The target was a phosphoribosyltransferase domain-containing protein from Pseudomonadota, with the sequence: MDHNLVFPTYDEIHEMAIKLAKLIKEKNVPFTKMVVVSRGGFVPASVVAYVLGIQDVDIVSIQSYIHIEAGKAIVHRAPRTEEVVLVIDDIVDNGGTAIALKTYMPNMHLGVLYAKPRGLPLADTYVEEITQETWPVFPWDEEDKANH

The starting binder was an antibody Fv, with the sequence: VH: EVQLQESGPSLVKPSQTLSLTCSVTGDSKTSGLRSWIRKFPGNKLEYMGYIHKDGVTNYHPSLKSRISITRDTSKNQHYLQLSSVTTEDTATYYCANHKLEYWGEGTLVTVSA VL: DIVLTQSPATLSVTPGDSVSLSCRASQSVGFYLHWYQQKSHESPRLLIKYASILESGIPSRFSGSGSGTDFTLSINSVETEDFGMYFCQQSFGIILTFGGGTKLEIK

The site combined a helical patch at Leu120, Pro121 and Leu122, a strand bearing Met108 and His109, and neighbouring loops. The heavy chain faced Pro117, Leu120, Pro121 and Glu129, while the light chain reached Val29, Val84, Lys102 to Met108, Leu122 and Asp124. Antibody residues carry the prefix H: or L: and are numbered sequentially along each chain; target residues have no prefix.

All structures and binding effects described here were computed, not measured. Each variant was made from the working design, the best one up to that point, and compared with it.

## Variant 1: L:Ile53 to Val

Consider L:Ile53 to Val, which was predicted to worsen binding greatly. In CDR-L2, the isoleucine rested against Val29. Valine is a methylene shorter and may have fallen short of that partner, but the variant gave no reliable model in which to check. Isoleucine stayed.

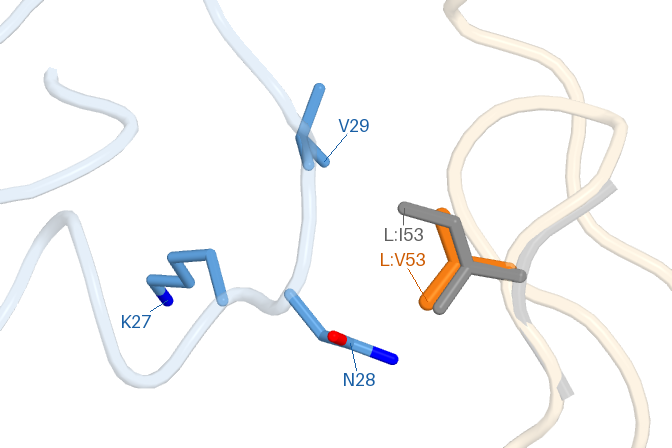
L:Ile53 to Val near Lys27, Asn28 and Val29, with the old side chain gray, the new one orange and target residues blue. Each close-up shows one of several predicted models, with close polar atoms joined by dashes; the text follows the consensus of the predictions, so the two can differ.

## Variant 2: H:Leu33 to Ser

The H:Leu33 to Ser substitution sharply reduced predicted affinity. This CDR-H1 leucine lay against Leu120 and Pro121, and with serine the antibody could not be placed with confidence. A small polar side chain probably left the nonpolar patch uncovered. Leucine was retained.

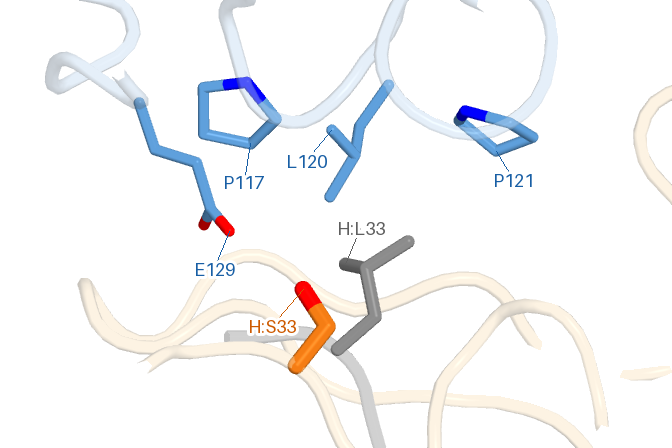
H:Leu33 to Ser, with Pro117, Leu120, Pro121 and Glu129.

## Variant 3: L:Gly93 to Leu

What L:Gly93 to Leu produced was tighter predicted binding. Like the glycine, the leucine only grazed Leu122, but its neighbour L:Ile94 gained contact with Pro121. The benefit may therefore have been indirect: replacing flexible glycine could have steadied CDR-L3 against the helix. This variant became the working design.

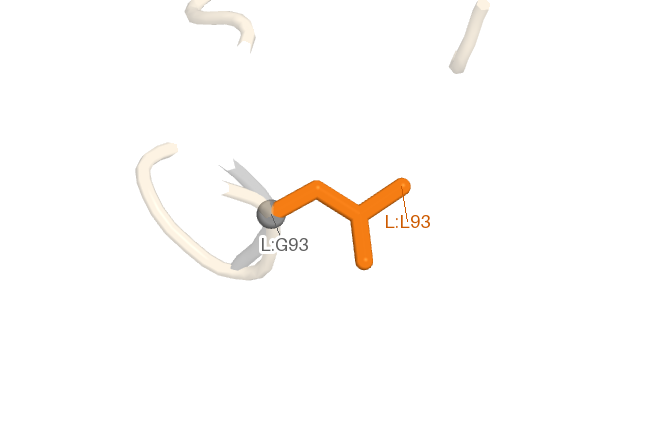
L:Gly93 to Leu, with no target residue near enough to be drawn.

## Variant 4: H:Ser31 to Lys

Consider H:Ser31 to Lys, which made modelled binding much worse. The CDR-H1 serine had only brushed Leu120, Tyr126 and Glu129. Lysine might in principle pair with the glutamate, but no dependable complex emerged, and the slight original contacts did not explain the loss. The mutation was set aside.

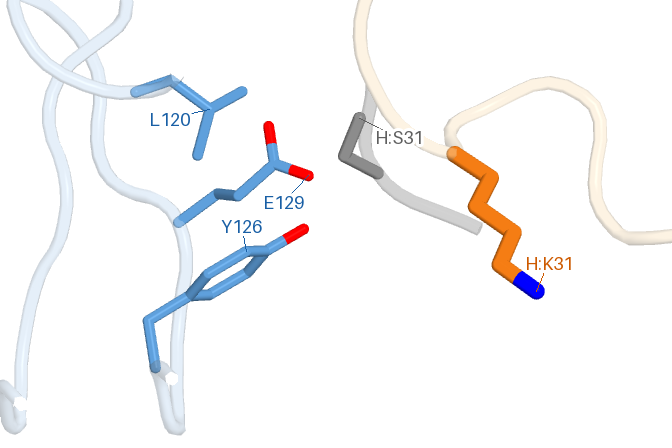
H:Ser31 to Lys, with Leu120, Tyr126 and Glu129.

## Variant 5: L:Phe31 to Tyr

The L:Phe31 to Tyr substitution enhanced predicted affinity. In CDR-L1, phenylalanine lay against Val84 and Asn107 and hydrogen-bonded to Asn107 through its own backbone. Tyrosine preserved these contacts, added packing against Met108 and formed a hydrogen bond to that residue's backbone. The hydroxyl apparently supplied a polar contact without sacrificing the ring. The mutation was carried forward.

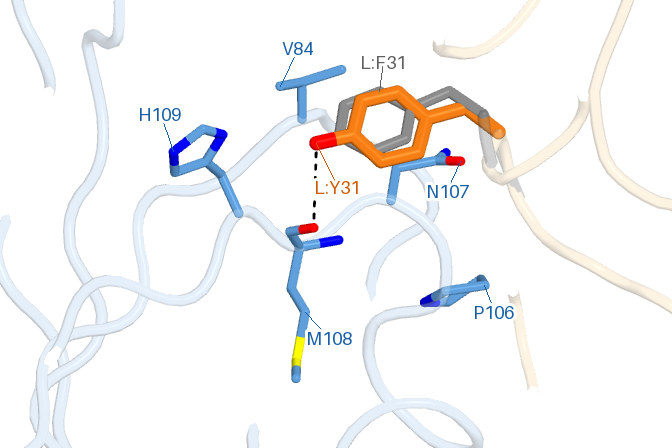
L:Phe31 to Tyr, with Val84, Pro106, Asn107, Met108 and His109.

## Variant 6: L:Tyr32 to His

What L:Tyr32 to His produced was stronger computed binding. Histidine kept the tyrosine's contact with Lys102 and its hydrogen bond to the Met108 backbone, but gave up both packing and hydrogen bonding with Asp124. Next door, L:Tyr31 exchanged its hydrogen bond to the Met108 backbone for one to His109. The smaller ring may have let CDR-L1 settle more favorably, although the contacts alone did not account for the gain. Histidine joined the working design.

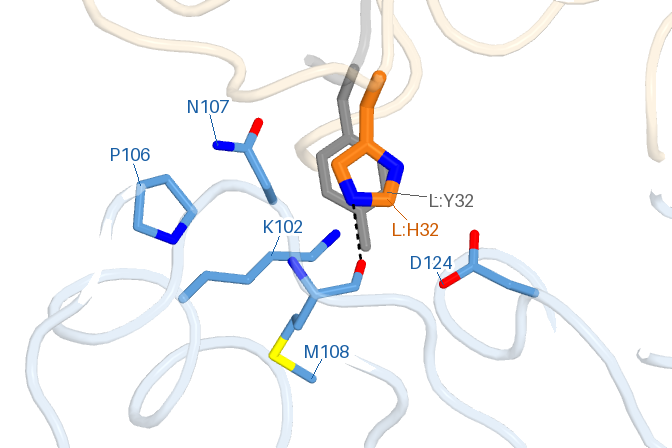
L:Tyr32 to His, with Lys102, Pro106, Asn107, Met108 and Asp124.

## Variant 7: H:Ser31 to Lys

Consider H:Ser31 to Lys again, which now left predicted binding about the same. Where serine skimmed Leu120, Tyr126 and Glu129, lysine skimmed only Glu129 and formed no salt bridge. The two intervening CDR-L1 mutations may have made the complex more tolerant of a change at its edge. With nothing gained, serine remained.

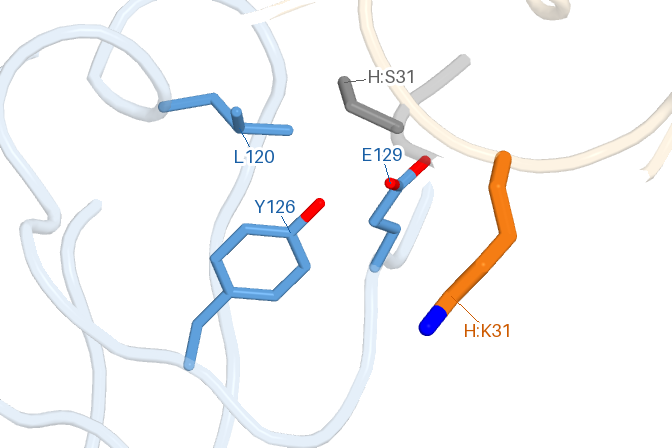
H:Ser31 to Lys in the updated design, with Leu120, Tyr126 and Glu129.

## Variant 8: L:Tyr31 to Glu

The L:Tyr31 to Glu substitution reduced predicted affinity. Glutamate held on to Asn107 but lost Val84 and the hydrogen bond to His109. Elsewhere, L:Phe92 lost Pro106 and its backbone hydrogen bond to Lys102, H:Val56 lost Gln132, and H:Asp54 approached the like-charged Glu133. Removing the ring seemed to shift the wider interface, and a new contact between H:Ser31 and Leu120 did not compensate. Tyrosine was kept.

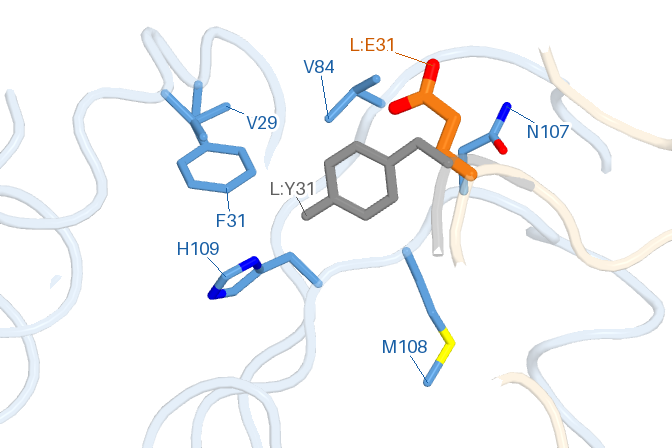
L:Tyr31 to Glu, with target residues including Val84, Asn107, Met108 and His109.

## Variant 9: L:Tyr31 to Lys

What L:Tyr31 to Lys produced was far weaker predicted binding. Lysine maintained the Val84 and Asn107 contacts but not the bond to His109. L:Ser67 gained a hydrogen bond to Asn107, while H:Val56 lost Gln132. These modest changes hardly explained so large a drop, but the results with both charges suggested a preference for a neutral aromatic ring. The working design was unchanged.

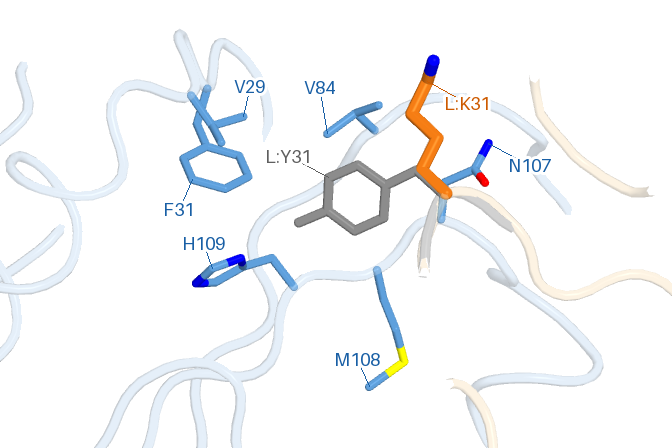
L:Tyr31 to Lys, with target residues including Val84, Asn107, Met108 and His109.

## Variant 10: H:Val56 to Ile

Consider H:Val56 to Ile, which worsened modelled binding. Both side chains at this CDR-H2 position lay against Pro117, Arg118 and Gln132, so the contacts offered no explanation. The extra carbon found no new partner and may have crowded the fit. Valine stayed.

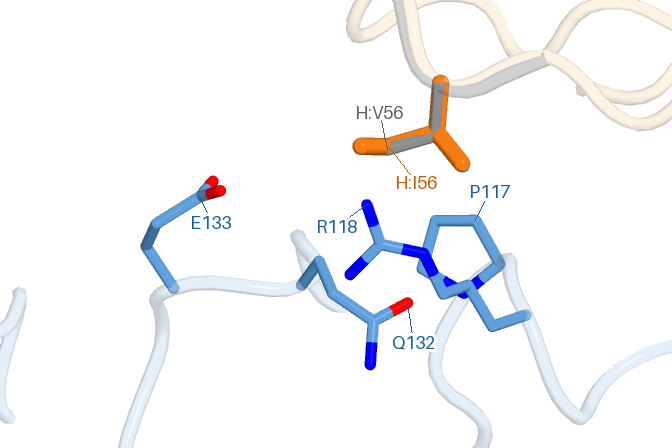
H:Val56 to Ile, with Pro117, Arg118, Gln132 and Glu133.

## Variant 11: H:Leu33 to Gln

The H:Leu33 to Gln substitution lowered predicted affinity. Glutamine still met Leu120 and added a hydrogen bond to the Pro117 backbone, but it lost Pro121. L:Tyr50 gained contact with His109 and L:Ile53 with Asn28, while H:Val56 lost Gln132. The new hydrogen bond seemed a poor exchange for covering the proline, and the variant was discarded.

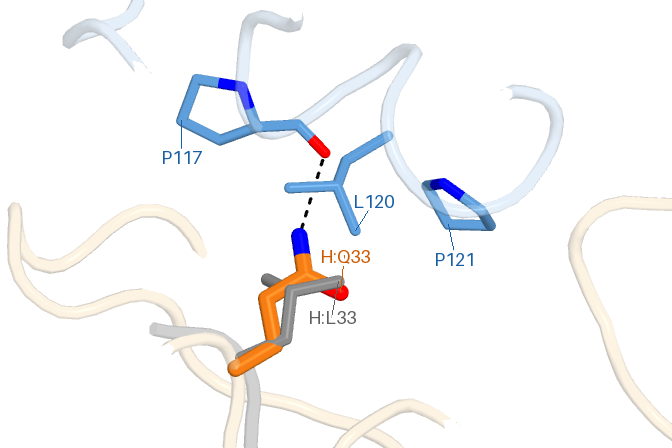
H:Leu33 to Gln, with Pro117, Leu120 and Pro121.

## Variant 12: H:Leu33 to Lys

What H:Leu33 to Lys produced was much weaker computed binding. Lysine kept Leu120, hydrogen-bonded to Tyr126 and formed a salt bridge with Glu129. However, Pro121 was again lost, as was the backbone hydrogen bond from H:Gly32 to Glu129, and the more distant contacts shifted as they had with glutamine. Together, serine, glutamine and lysine suggested that polar interactions could not replace hydrophobic packing here. Leucine remained.

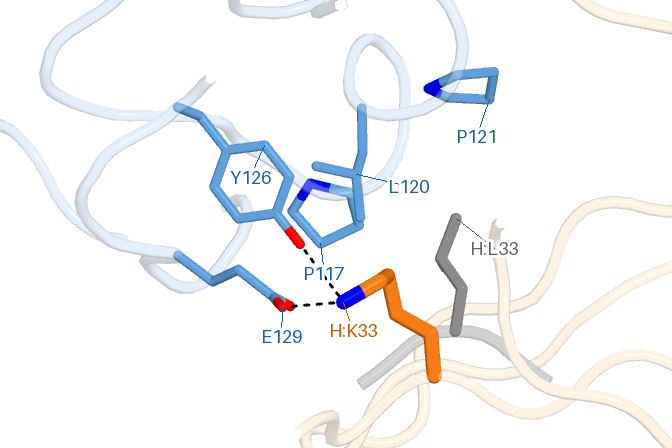
H:Leu33 to Lys, with Pro117, Leu120, Pro121, Tyr126 and Glu129.

## Variant 13: L:Phe92 to Trp

Consider L:Phe92 to Trp, which was predicted to weaken binding. Tryptophan reproduced the CDR-L3 phenylalanine's packing against Lys102 and Pro106 and its backbone hydrogen bond to Lys102. The contacts thus revealed no cause, though the larger ring may have fitted less comfortably. Phenylalanine was retained.

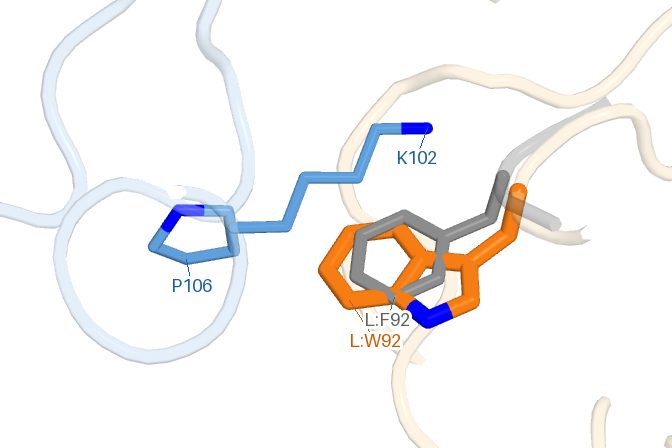
L:Phe92 to Trp, with Lys102 and Pro106.

## Variant 14: L:Gly30 to Thr

The L:Gly30 to Thr substitution greatly reduced predicted affinity. The glycine made only glancing contact with Pro106 and Asn107, and threonine left the binding mode uncertain. A branched side chain may have crowded the target or disturbed the CDR-L1 backbone just ahead of L:Tyr31 and L:His32. The mutation was not adopted.

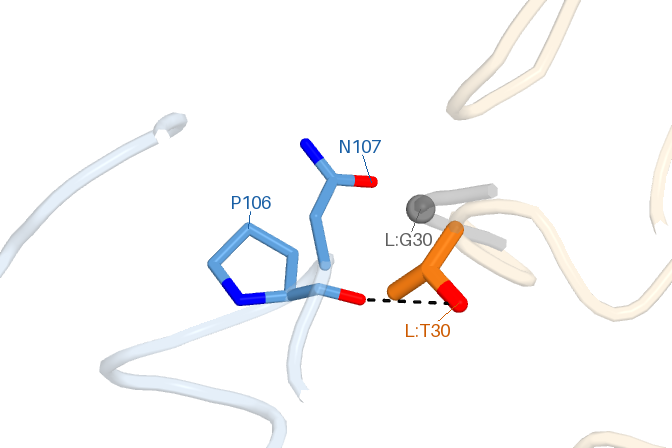
L:Gly30 to Thr, with Pro106 and Asn107.

## Variant 15: L:Gly30 to Ser

What L:Gly30 to Ser produced was far poorer modelled binding. The light touch on Pro106 and Asn107 again gave way to an unreliable model. Since serine is small and unbranched, branching alone could not explain both results. The position more likely needed glycine's lack of a side chain or its backbone freedom, and glycine stayed.

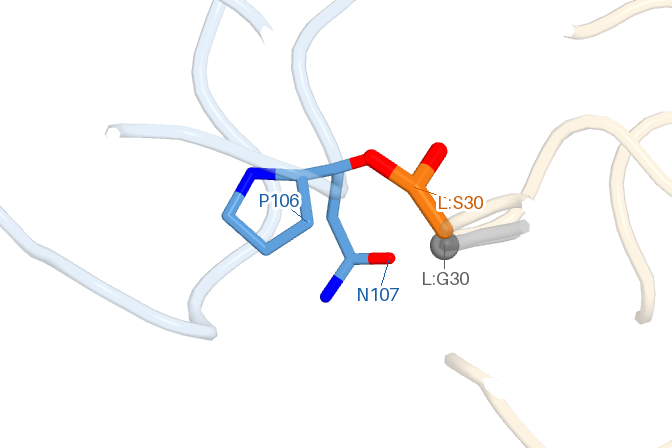
L:Gly30 to Ser, with Pro106 and Asn107.

## Variant 16: H:Val56 to Arg

Consider H:Val56 to Arg, which severely worsened predicted binding. Valine's seat against Pro117, Arg118 and Gln132 was replaced by no trustworthy arrangement. Repulsion from Arg118 may have contributed, but the loss with neutral isoleucine suggested that size also mattered. Valine was kept.

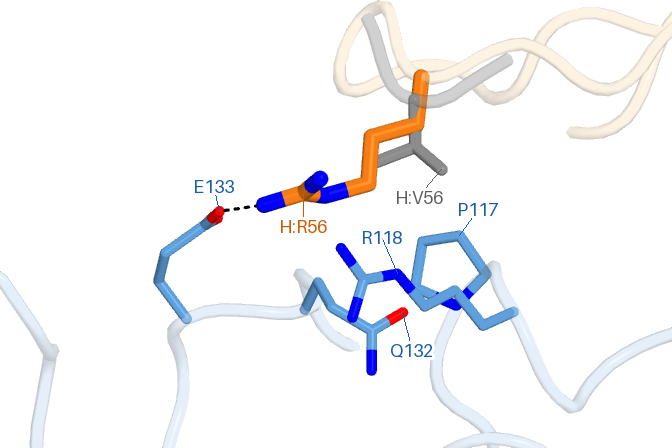
H:Val56 to Arg, with Pro117, Arg118, Gln132 and Glu133.

## Variant 17: H:Gly32 to His

The H:Gly32 to His substitution was roughly neutral with respect to predicted affinity. The backbone hydrogen bond to Glu129 survived, and the ring added contact with the same residue. This CDR-H1 position apparently had room for a side chain but drew little benefit from it, so the working design stood.

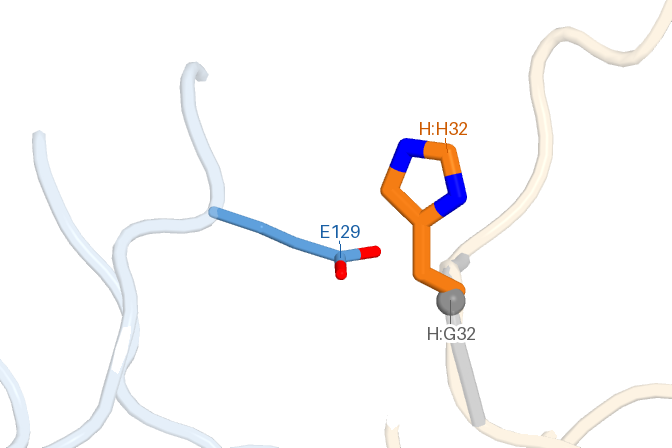
H:Gly32 to His, with Glu129.

## The final design

The best design carried L:Gly93 to Leu, L:Phe31 to Tyr and L:Tyr32 to His. It was predicted to bind far better than the starting antibody, with a confidently modelled interface.

Its sequence was: VH: EVQLQESGPSLVKPSQTLSLTCSVTGDSKTSGLRSWIRKFPGNKLEYMGYIHKDGVTNYHPSLKSRISITRDTSKNQHYLQLSSVTTEDTATYYCANHKLEYWGEGTLVTVSA VL: DIVLTQSPATLSVTPGDSVSLSCRASQSVGYHLHWYQQKSHESPRLLIKYASILESGIPSRFSGSGSGTDFTLSINSVETEDFGMYFCQQSFLIILTFGGGTKLEIK

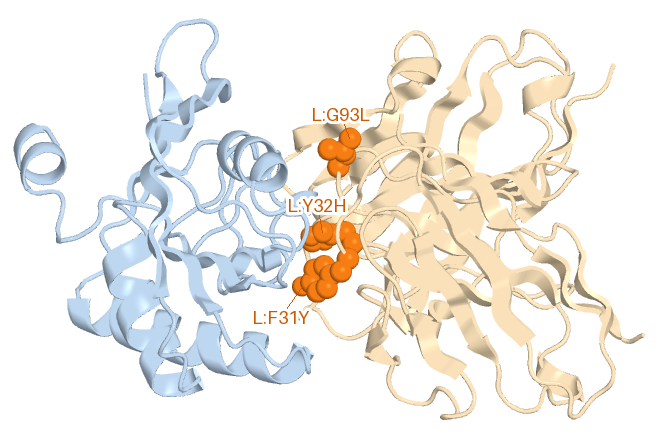
The final complex, with the target pale blue, the binder pale orange and the side chains that differ from the start as orange spheres.

## What the target wants from a binder

Along the target's Lys102 to His109 stretch, the predictions favored rings of particular sizes: tyrosine at L:31 to meet Val84, Asn107 and His109, histidine at L:32 to meet Lys102 and the Met108 backbone, and phenylalanine at L:92 against Lys102 and Pro106. Around the Leu120 to Leu122 helix, they favored hydrophobic side chains, with leucine at H:33 and leucine at L:93 beside L:Ile94. They also preferred compact valine at H:56, isoleucine at L:53 against Val29, and glycine at L:30.

Hydrogen bonds from H:Tyr50 to Pro117, H:His52 to Glu129, H:Asp54 to Gln132, H:Lys99 to Ala123 and Asp124, and L:Tyr50 to Asp124 rounded out the modelled interface, though these positions were never varied.

The predictions argued against polar residues at H:33, either charge at L:31, added bulk at H:56 or L:92, shortening L:53, and even a small side chain at L:30. Reaching for Glu129 from H:31, H:32 or H:33 brought no computed gain, even when a salt bridge formed.